Engineer: A tyrosine on one of the target's helices faces both CDR2 and CDR3 of this nanobody. The target is a DUF4258 domain-containing protein from a Chloroflexota bacterium.

Target sequence: MEEYDYTPGGRRLTKHAARRLVDRYVDVDDVIDNFSQRFAQDDGAQVFVKRRKANGYDVVIADSAGIVTVLVNVSKREIHNLARNYGWR

Starting nanobody: QVQLVESGGGLVQAGGSLRLSCAASGIDFIDFDLAWYRQDPGKQRALVARITITGITRYDDSVKGRFTISRDNAKNTVHLQMNSLKPEDTAVYYCNAMDIDYLKQYWGQGTQVTVSS

Computed backbone of the complex, before any changes:
Amino acid sequence: MEEYDYTPGGRRLTKHAARRLVDRYVDVDDVIDNFSQRFAQDDGAQVFVKRRKANGYDVVIADSAGIVTVLVNVSKREIHNLARNYGWR
Amino acid sequence: QVQLVESGGGLVQAGGSLRLSCAASGIDFIDFDLAWYRQDPGKQRALVARITITGITRYDDSVKGRFTISRDNAKNTVHLQMNSLKPEDTAVYYCNAMDIDYLKQYWGQGTQVTVSS
């Protein structure tokens, strides 16, 4: 049985995501519940993008293992680069 | 400083096999999406195979069923098993590590694969 961390809303975090959240100021549950845009990634992962009040975006990427990737305050250009590289549709 | 070092390339006859390996220093692959790209002369690098942090794989249609990407996080390596090789597979193959959380990636120097008929 593997150990998992969870968001306050009960969503499973991979060990990778849990390590990366320790020094980041993002509400993962809010991004997933209240996203501005949602995409599917080429590999089947789900992508949630939420526009911040100021310029910038928060991104959560999740697959069957749970929350994998969290990007905080990324630019529109960085979103476009990710979408091309990972095939967001 | 980060280094990715590919090995295992070379000359092989059509129908043969090669196993490419990529070893890293300066980063811990456990936190990276890993990939193999190929580059033909005069063309941009193209994705061949990717394996995510959580082990999900994706392949270019031309190599599905013939190539297998795998990772060994304990040894800090990624591999590409290339079976049923065709002359069309001839290219320079590059190891790639992508830290998607910080939008940072690293490349190896490339290894030549040449498939003769």

What are the comparisons based on?

Analyst: Every structure and outcome here comes from computation, not from measurement. Numbering runs sequentially along each chain, with no antibody scheme, which makes that target tyrosine Y86. Each mutant is a single replacement in the nanobody, compared with the running best, initially the starting design.

Engineer: What does D31T do in CDR1?

Analyst: It comes out far behind in the prediction. The binder's D31 forms a hydrogen bond with target H16 and a salt bridge with target R19. Threonine still rests against H16 but keeps neither polar link, and the binder's D101 also loses its salt bridge to target R24. New contacts elsewhere do not compensate, which suggests the negative charge matters beside this basic helix.

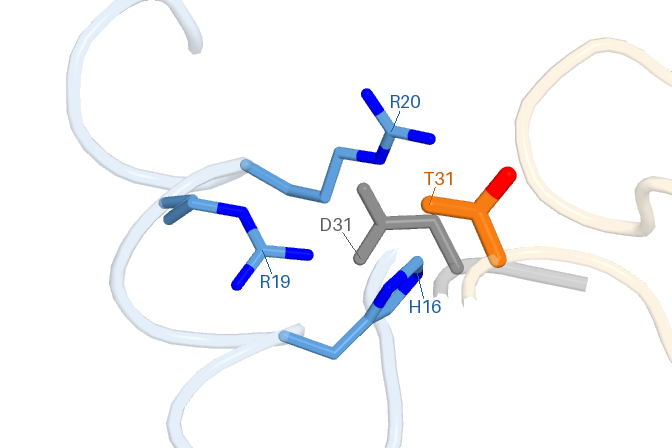
D31T near target H16, R19 and R20, with the old side chain gray, the new one orange and target residues blue. In every panel, a dashed line is a polar contact in that particular model; the text follows the consensus of the predictions, so the two can differ.

Engineer: And L103K, in CDR3?

Analyst: The predicted effect is strongly negative. Leucine lies against target L71, E78 and L82. Lysine leaves that patch for Y86 as the pose shifts, and the binder's R50 loses its hold on target N85 and Y86. Despite the acidic E78, the patch seems to favor a nonpolar side chain.

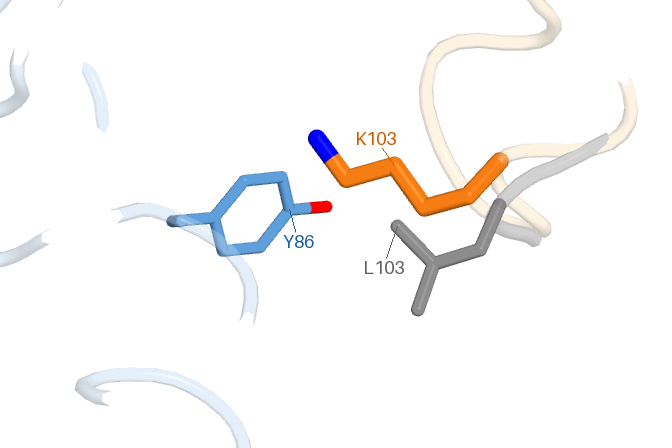
L103K with target Y86, the old binder laid onto the new pose.

Engineer: How does R50H fare in CDR2?

Analyst: It is predicted to be severely damaging. Arginine lies against target Y86 and donates a hydrogen bond to the backbone of N85. With histidine, no reliable complex emerges, perhaps because the shorter side chain cannot reach that backbone.

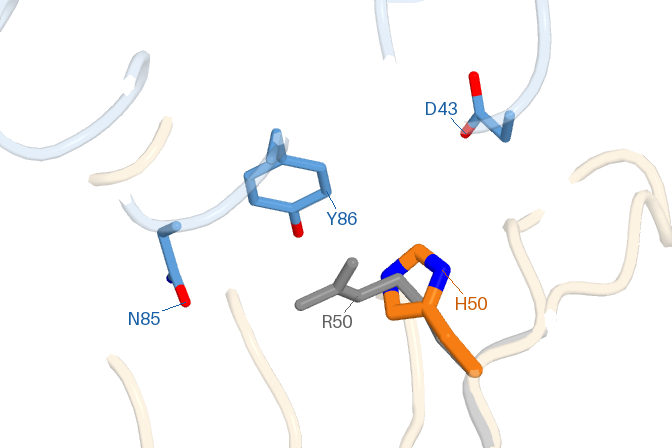
R50H laid onto the earlier pose, with target D43, N85 and Y86.

Engineer: What about I53R, in the same loop?

Analyst: That mutant falls well behind in the prediction. Isoleucine touches target H16 and V68. Arginine hydrogen-bonds to H16 and T69 but gives up V68, while the binder's T54 and D101 lose contacts. The new bonds apparently cannot replace a compact hydrophobic fit.

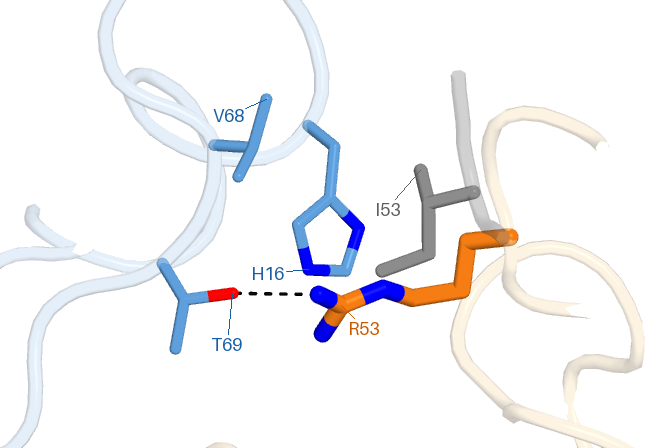
I53R with target H16, V68 and T69.

Engineer: Next door, what happens with T52E?

Analyst: The predicted effect is heavily negative. Threonine only grazes target D43, yet glutamate leaves the model without a dependable binding mode. A longer, negative side chain may be repelled by D43 and the nearby target D63, so even a marginal position can restrict what fits.

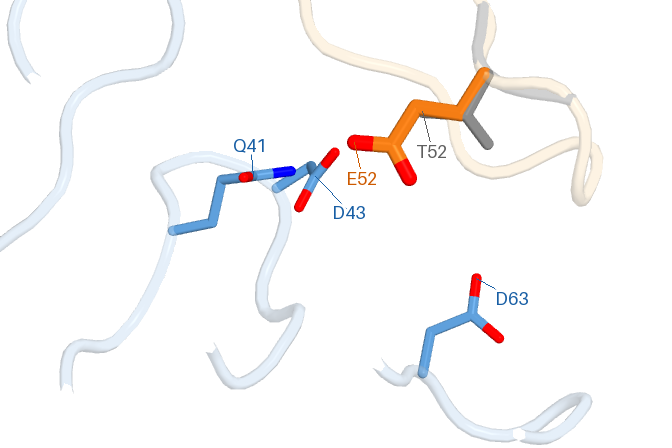
T52E laid onto the earlier pose, with target Q41, D43 and D63.

Engineer: How about D33N in CDR1?

Analyst: It is predicted to be very damaging. Aspartate sits against target Y86 and hydrogen-bonds to it, whereas the asparagine mutant cannot be placed with confidence. The side chains are nearly the same size, so the carboxylate's charge or its strength as an acceptor probably matters.

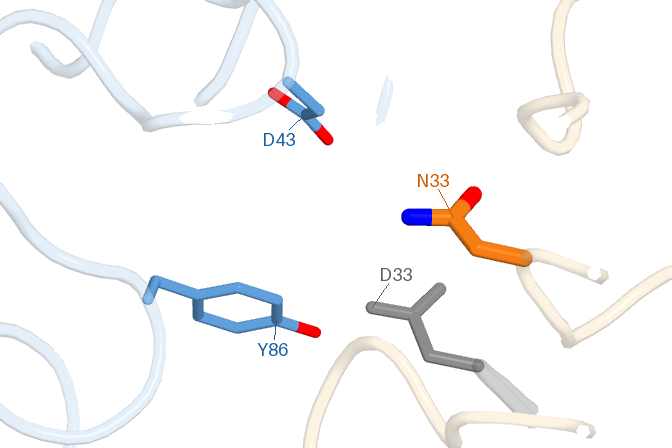
D33N with target D43 and Y86.

Engineer: Where does D101H in CDR3 land?

Analyst: Far behind in the prediction. The binder's D101 forms salt bridges with target R20 and R24, plus hydrogen bonds with H16 and the backbone of V70. Histidine yields no trustworthy pose. A bulkier ring without negative charge is presumably a poor partner for these arginines.

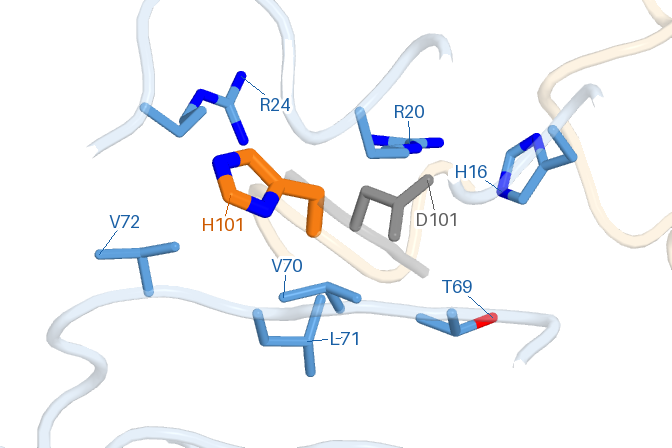
D101H with target H16, R20, R24 and V70 among the surrounding residues.

Engineer: And its neighbor, with I100D?

Analyst: The predicted effect is sharply negative. Isoleucine nestles among target T69, L82 and Y86, and with aspartate the docking becomes uncertain. Burying a carboxylate on this largely nonpolar surface would cost it its water, a likely reason for the loss.

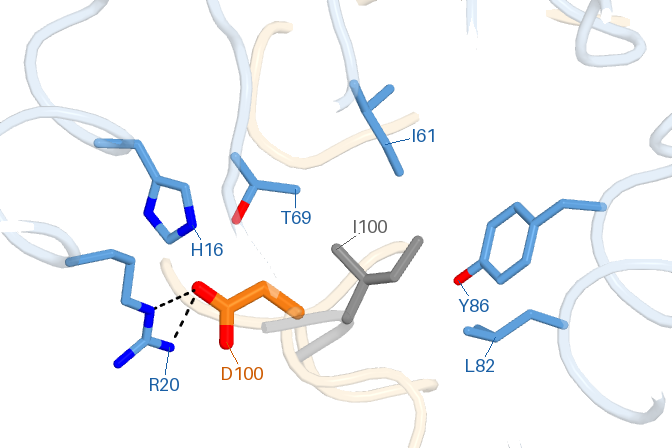
I100D with nearby target residues, including I61, T69, L82 and Y86.

Engineer: What does D99Y do in that loop?

Analyst: This replacement is predicted to be highly damaging. Aspartate pairs with target R20 in a salt bridge, while tyrosine gives no convincing complex. The lost charge, the added bulk or both could be responsible.

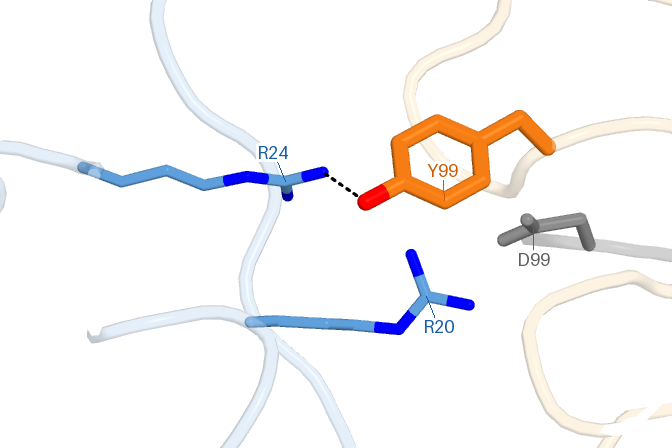
D99Y with target R20 and R24.

Engineer: Returning to position 103, what about L103I?

Analyst: It comes out ahead in the prediction and becomes the running best. Isoleucine keeps leucine's contacts with target L71, E78 and L82 and adds V74. Unlike lysine it preserves the nonpolar character, and its different branching may fit the patch more closely.

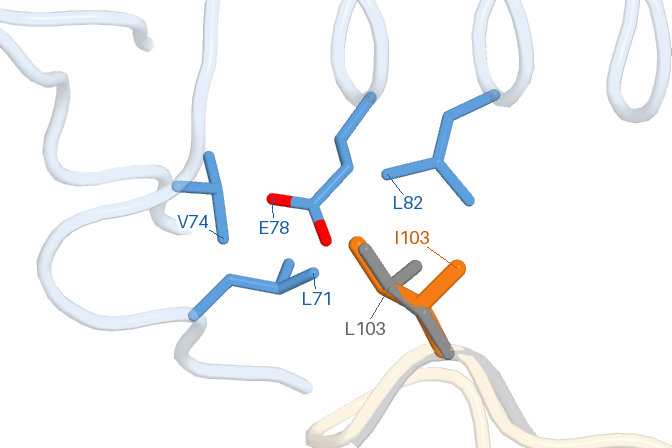
L103I with target L71, V74, E78 and L82.

Engineer: With I103 carried forward, how does R50A fare?

Analyst: The predicted effect is strongly negative. In the running best, R50 hydrogen-bonds to the side chain and backbone of target N85 and lies against Y86. Alanine, like histidine, gives no reliable pose, suggesting that arginine's reach and donor groups are needed.

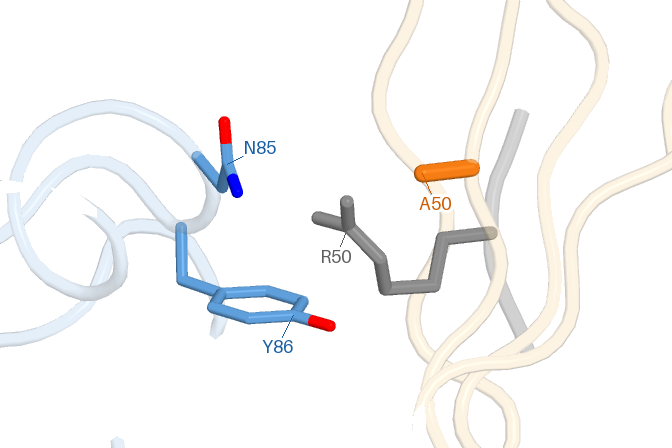
R50A with target N85 and Y86.

Engineer: What about M98F, in CDR3?

Analyst: It comes out behind in the prediction. Methionine touches target Y86, and phenylalanine extends that to L82 and N85. Contacts shift elsewhere too: some appear, but the binder's D99 and Y102 lose theirs with target R20, and its I56 leaves target D43. The rigid ring may gain local packing at the expense of the loop's overall fit.

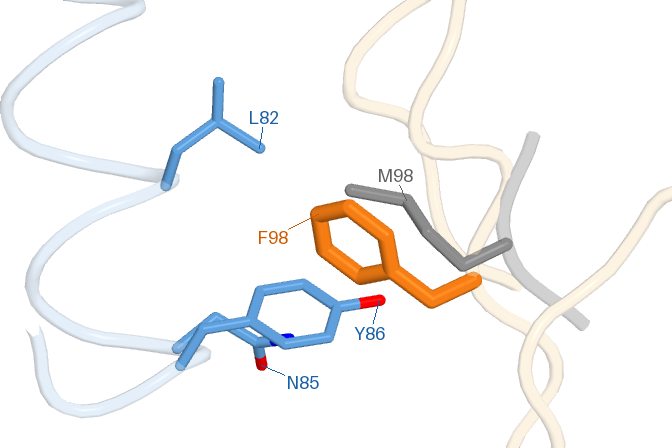
M98F with target L82, N85 and Y86.

Engineer: How does Y102L do, further along CDR3?

Analyst: It is predicted to be very damaging. Tyrosine lies against target R20 and R24, which leucine hardly reaches. A broad aromatic face suits arginine's flat, charged group, and leucine's lack of one may explain the loss.

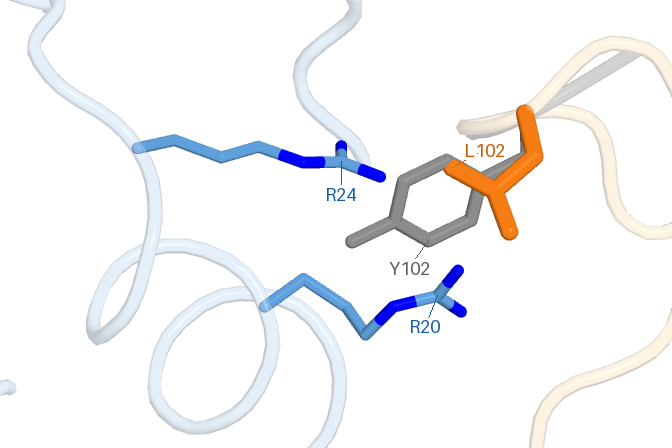
Y102L with target R20 and R24.

Engineer: And Y102F?

Analyst: The predicted effect is negative, though less so than with leucine. Phenylalanine also only skims target R20 and R24, and a new hydrogen bond from the binder's D101 to target T69 does not make up for it. The ring alone seems insufficient, so tyrosine's hydroxyl may add reach or help seat it.

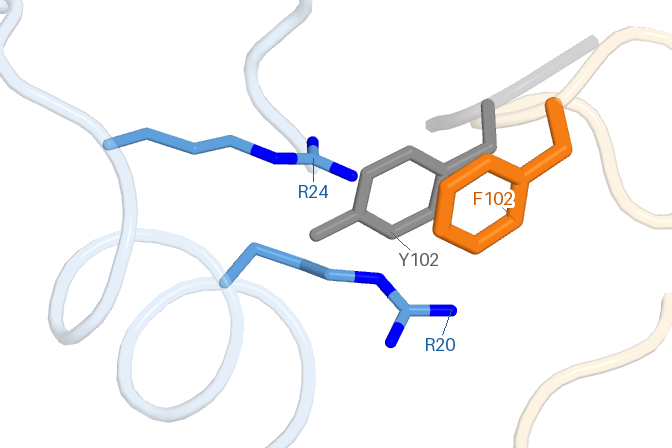
Y102F with target R20 and R24.

Engineer: Back in CDR1, what does D31F do?

Analyst: It trails far behind in the prediction. In the running best, D31 has salt bridges to target R19 and R20 as well as its hydrogen bond to H16. Phenylalanine can supply none of these, and the model finds no firm placement for the nanobody.

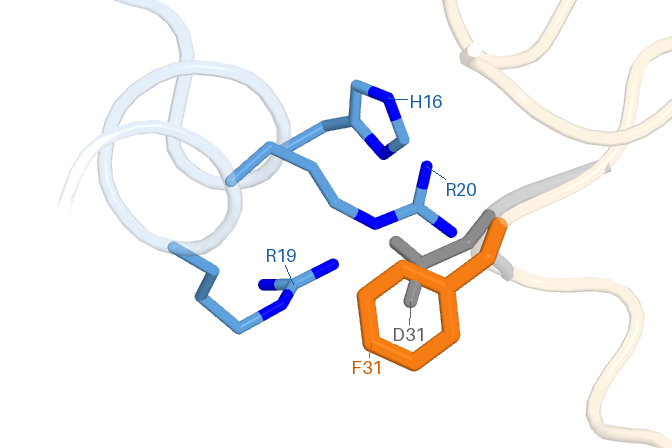
D31F laid onto the earlier pose, with target H16, R19 and R20.

Engineer: What about D31Y?

Analyst: The predicted effect is severely negative, again with no dependable pose. Tyrosine's hydroxyl can form hydrogen bonds, but it sits on a large ring and lacks the charge with which aspartate pairs to target R19 and R20.

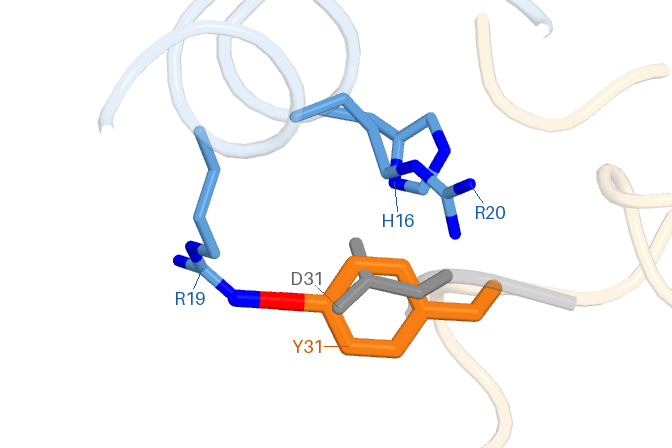
D31Y with target H16, R19 and R20.

Engineer: And D31H?

Analyst: It too is predicted to be highly damaging, and its complex is uncertain. Threonine, phenylalanine, tyrosine and histidine differ in size and polarity, but all lack a negative charge. That is the simplest explanation for their losses beside target H16, R19 and R20.

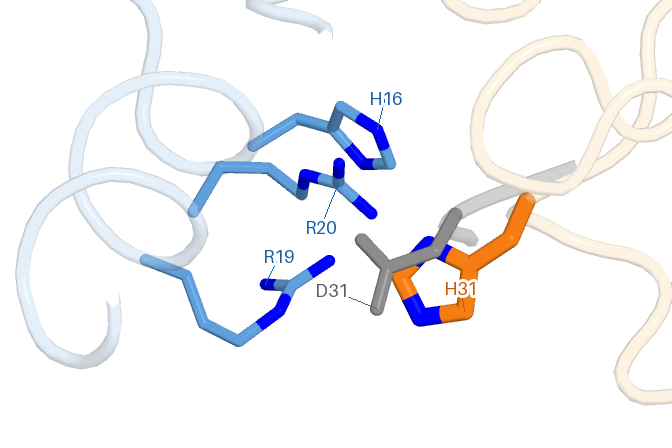
D31H with target H16, R19 and R20.

Engineer: How does I100M fare in CDR3?

Analyst: It is predicted to be advantageous and becomes the running best, keeping I103. Isoleucine touches target T69, L82 and Y86, whereas methionine in this model touches Y86 and reaches I61, on a strand. The contacts alone do not explain the gain. A flexible nonpolar chain may settle deeper into a surface that disfavors aspartate.

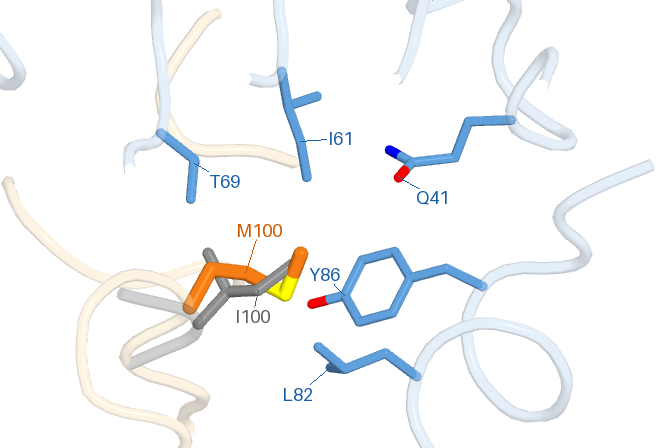
I100M with target Q41, I61, T69, L82 and Y86.

Engineer: With M100 and I103 in place, what does I56R do in CDR2?

Analyst: The predicted effect is positive, making this mutant the running best. Isoleucine merely rests against target D43 and D63. Arginine forms salt bridges with them and also touches A45, although the binder's T54 loses packing against target D63 and A65. Charge pairing on these acidic loops probably outweighs that loss.

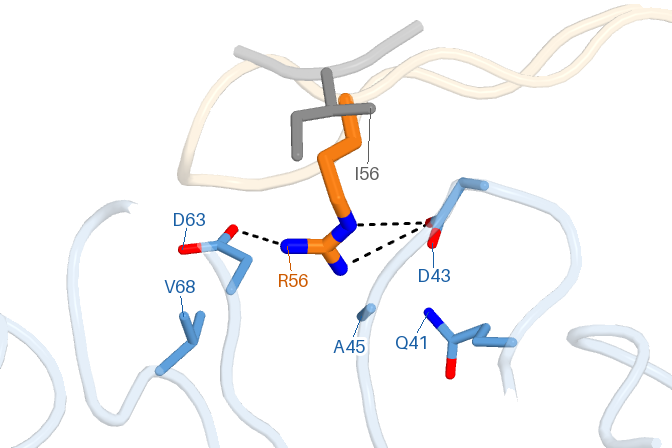
I56R with target Q41, D43, A45, D63 and V68.

Engineer: Which design is best overall?

Analyst: The one combining L103I, I100M and I56R. It comes out far ahead of the start in the prediction, with a confidently modelled interface. In that model, the binder's M100 touches target T69 and L82 along with I61 and Y86, while I103 no longer touches target V74, so such fine details deserve caution.

Final nanobody: QVQLVESGGGLVQAGGSLRLSCAASGIDFIDFDLAWYRQDPGKQRALVARITITGRTRYDDSVKGRFTISRDNAKNTVHLQMNSLKPEDTAVYYCNAMDMDYIKQYWGQGTQVTVSS

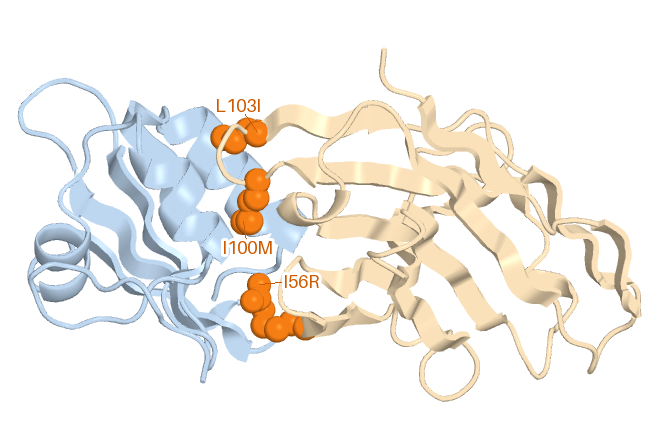
The final complex, with the target pale blue, the binder pale orange and the side chains changed by I56R, I100M and L103I as orange spheres.

Engineer: So what does this target want from a binder?

Analyst: The predictions favor matching each part of the site with its own chemistry. The basic patch of target H16, R19, R20 and R24 calls for aspartates at binder positions 31, 99 and 101, and tyrosine at 102 against the arginines. The acidic loops call for the opposite charge: binder R56 pairs with target D43 and D63, and binder R58, which is not varied here, with D42.

Around target N85 and Y86, the predictions favor the binder's D33 and R50 as hydrogen-bonding partners, with a flexible methionine at 98. The nonpolar surfaces suit methionine at binder position 100 against target I61 and Y86, isoleucine at 103 against L71 and L82, and isoleucine at 53 against V68.

On the binder, they argue against removing those aspartates, shortening R50, putting charge at 53, 100 or 103, placing glutamate at 52 near the acidic loops, or using phenylalanine at 98 or 102. Extra local contacts are not expected to help when they disturb the rest of the interface.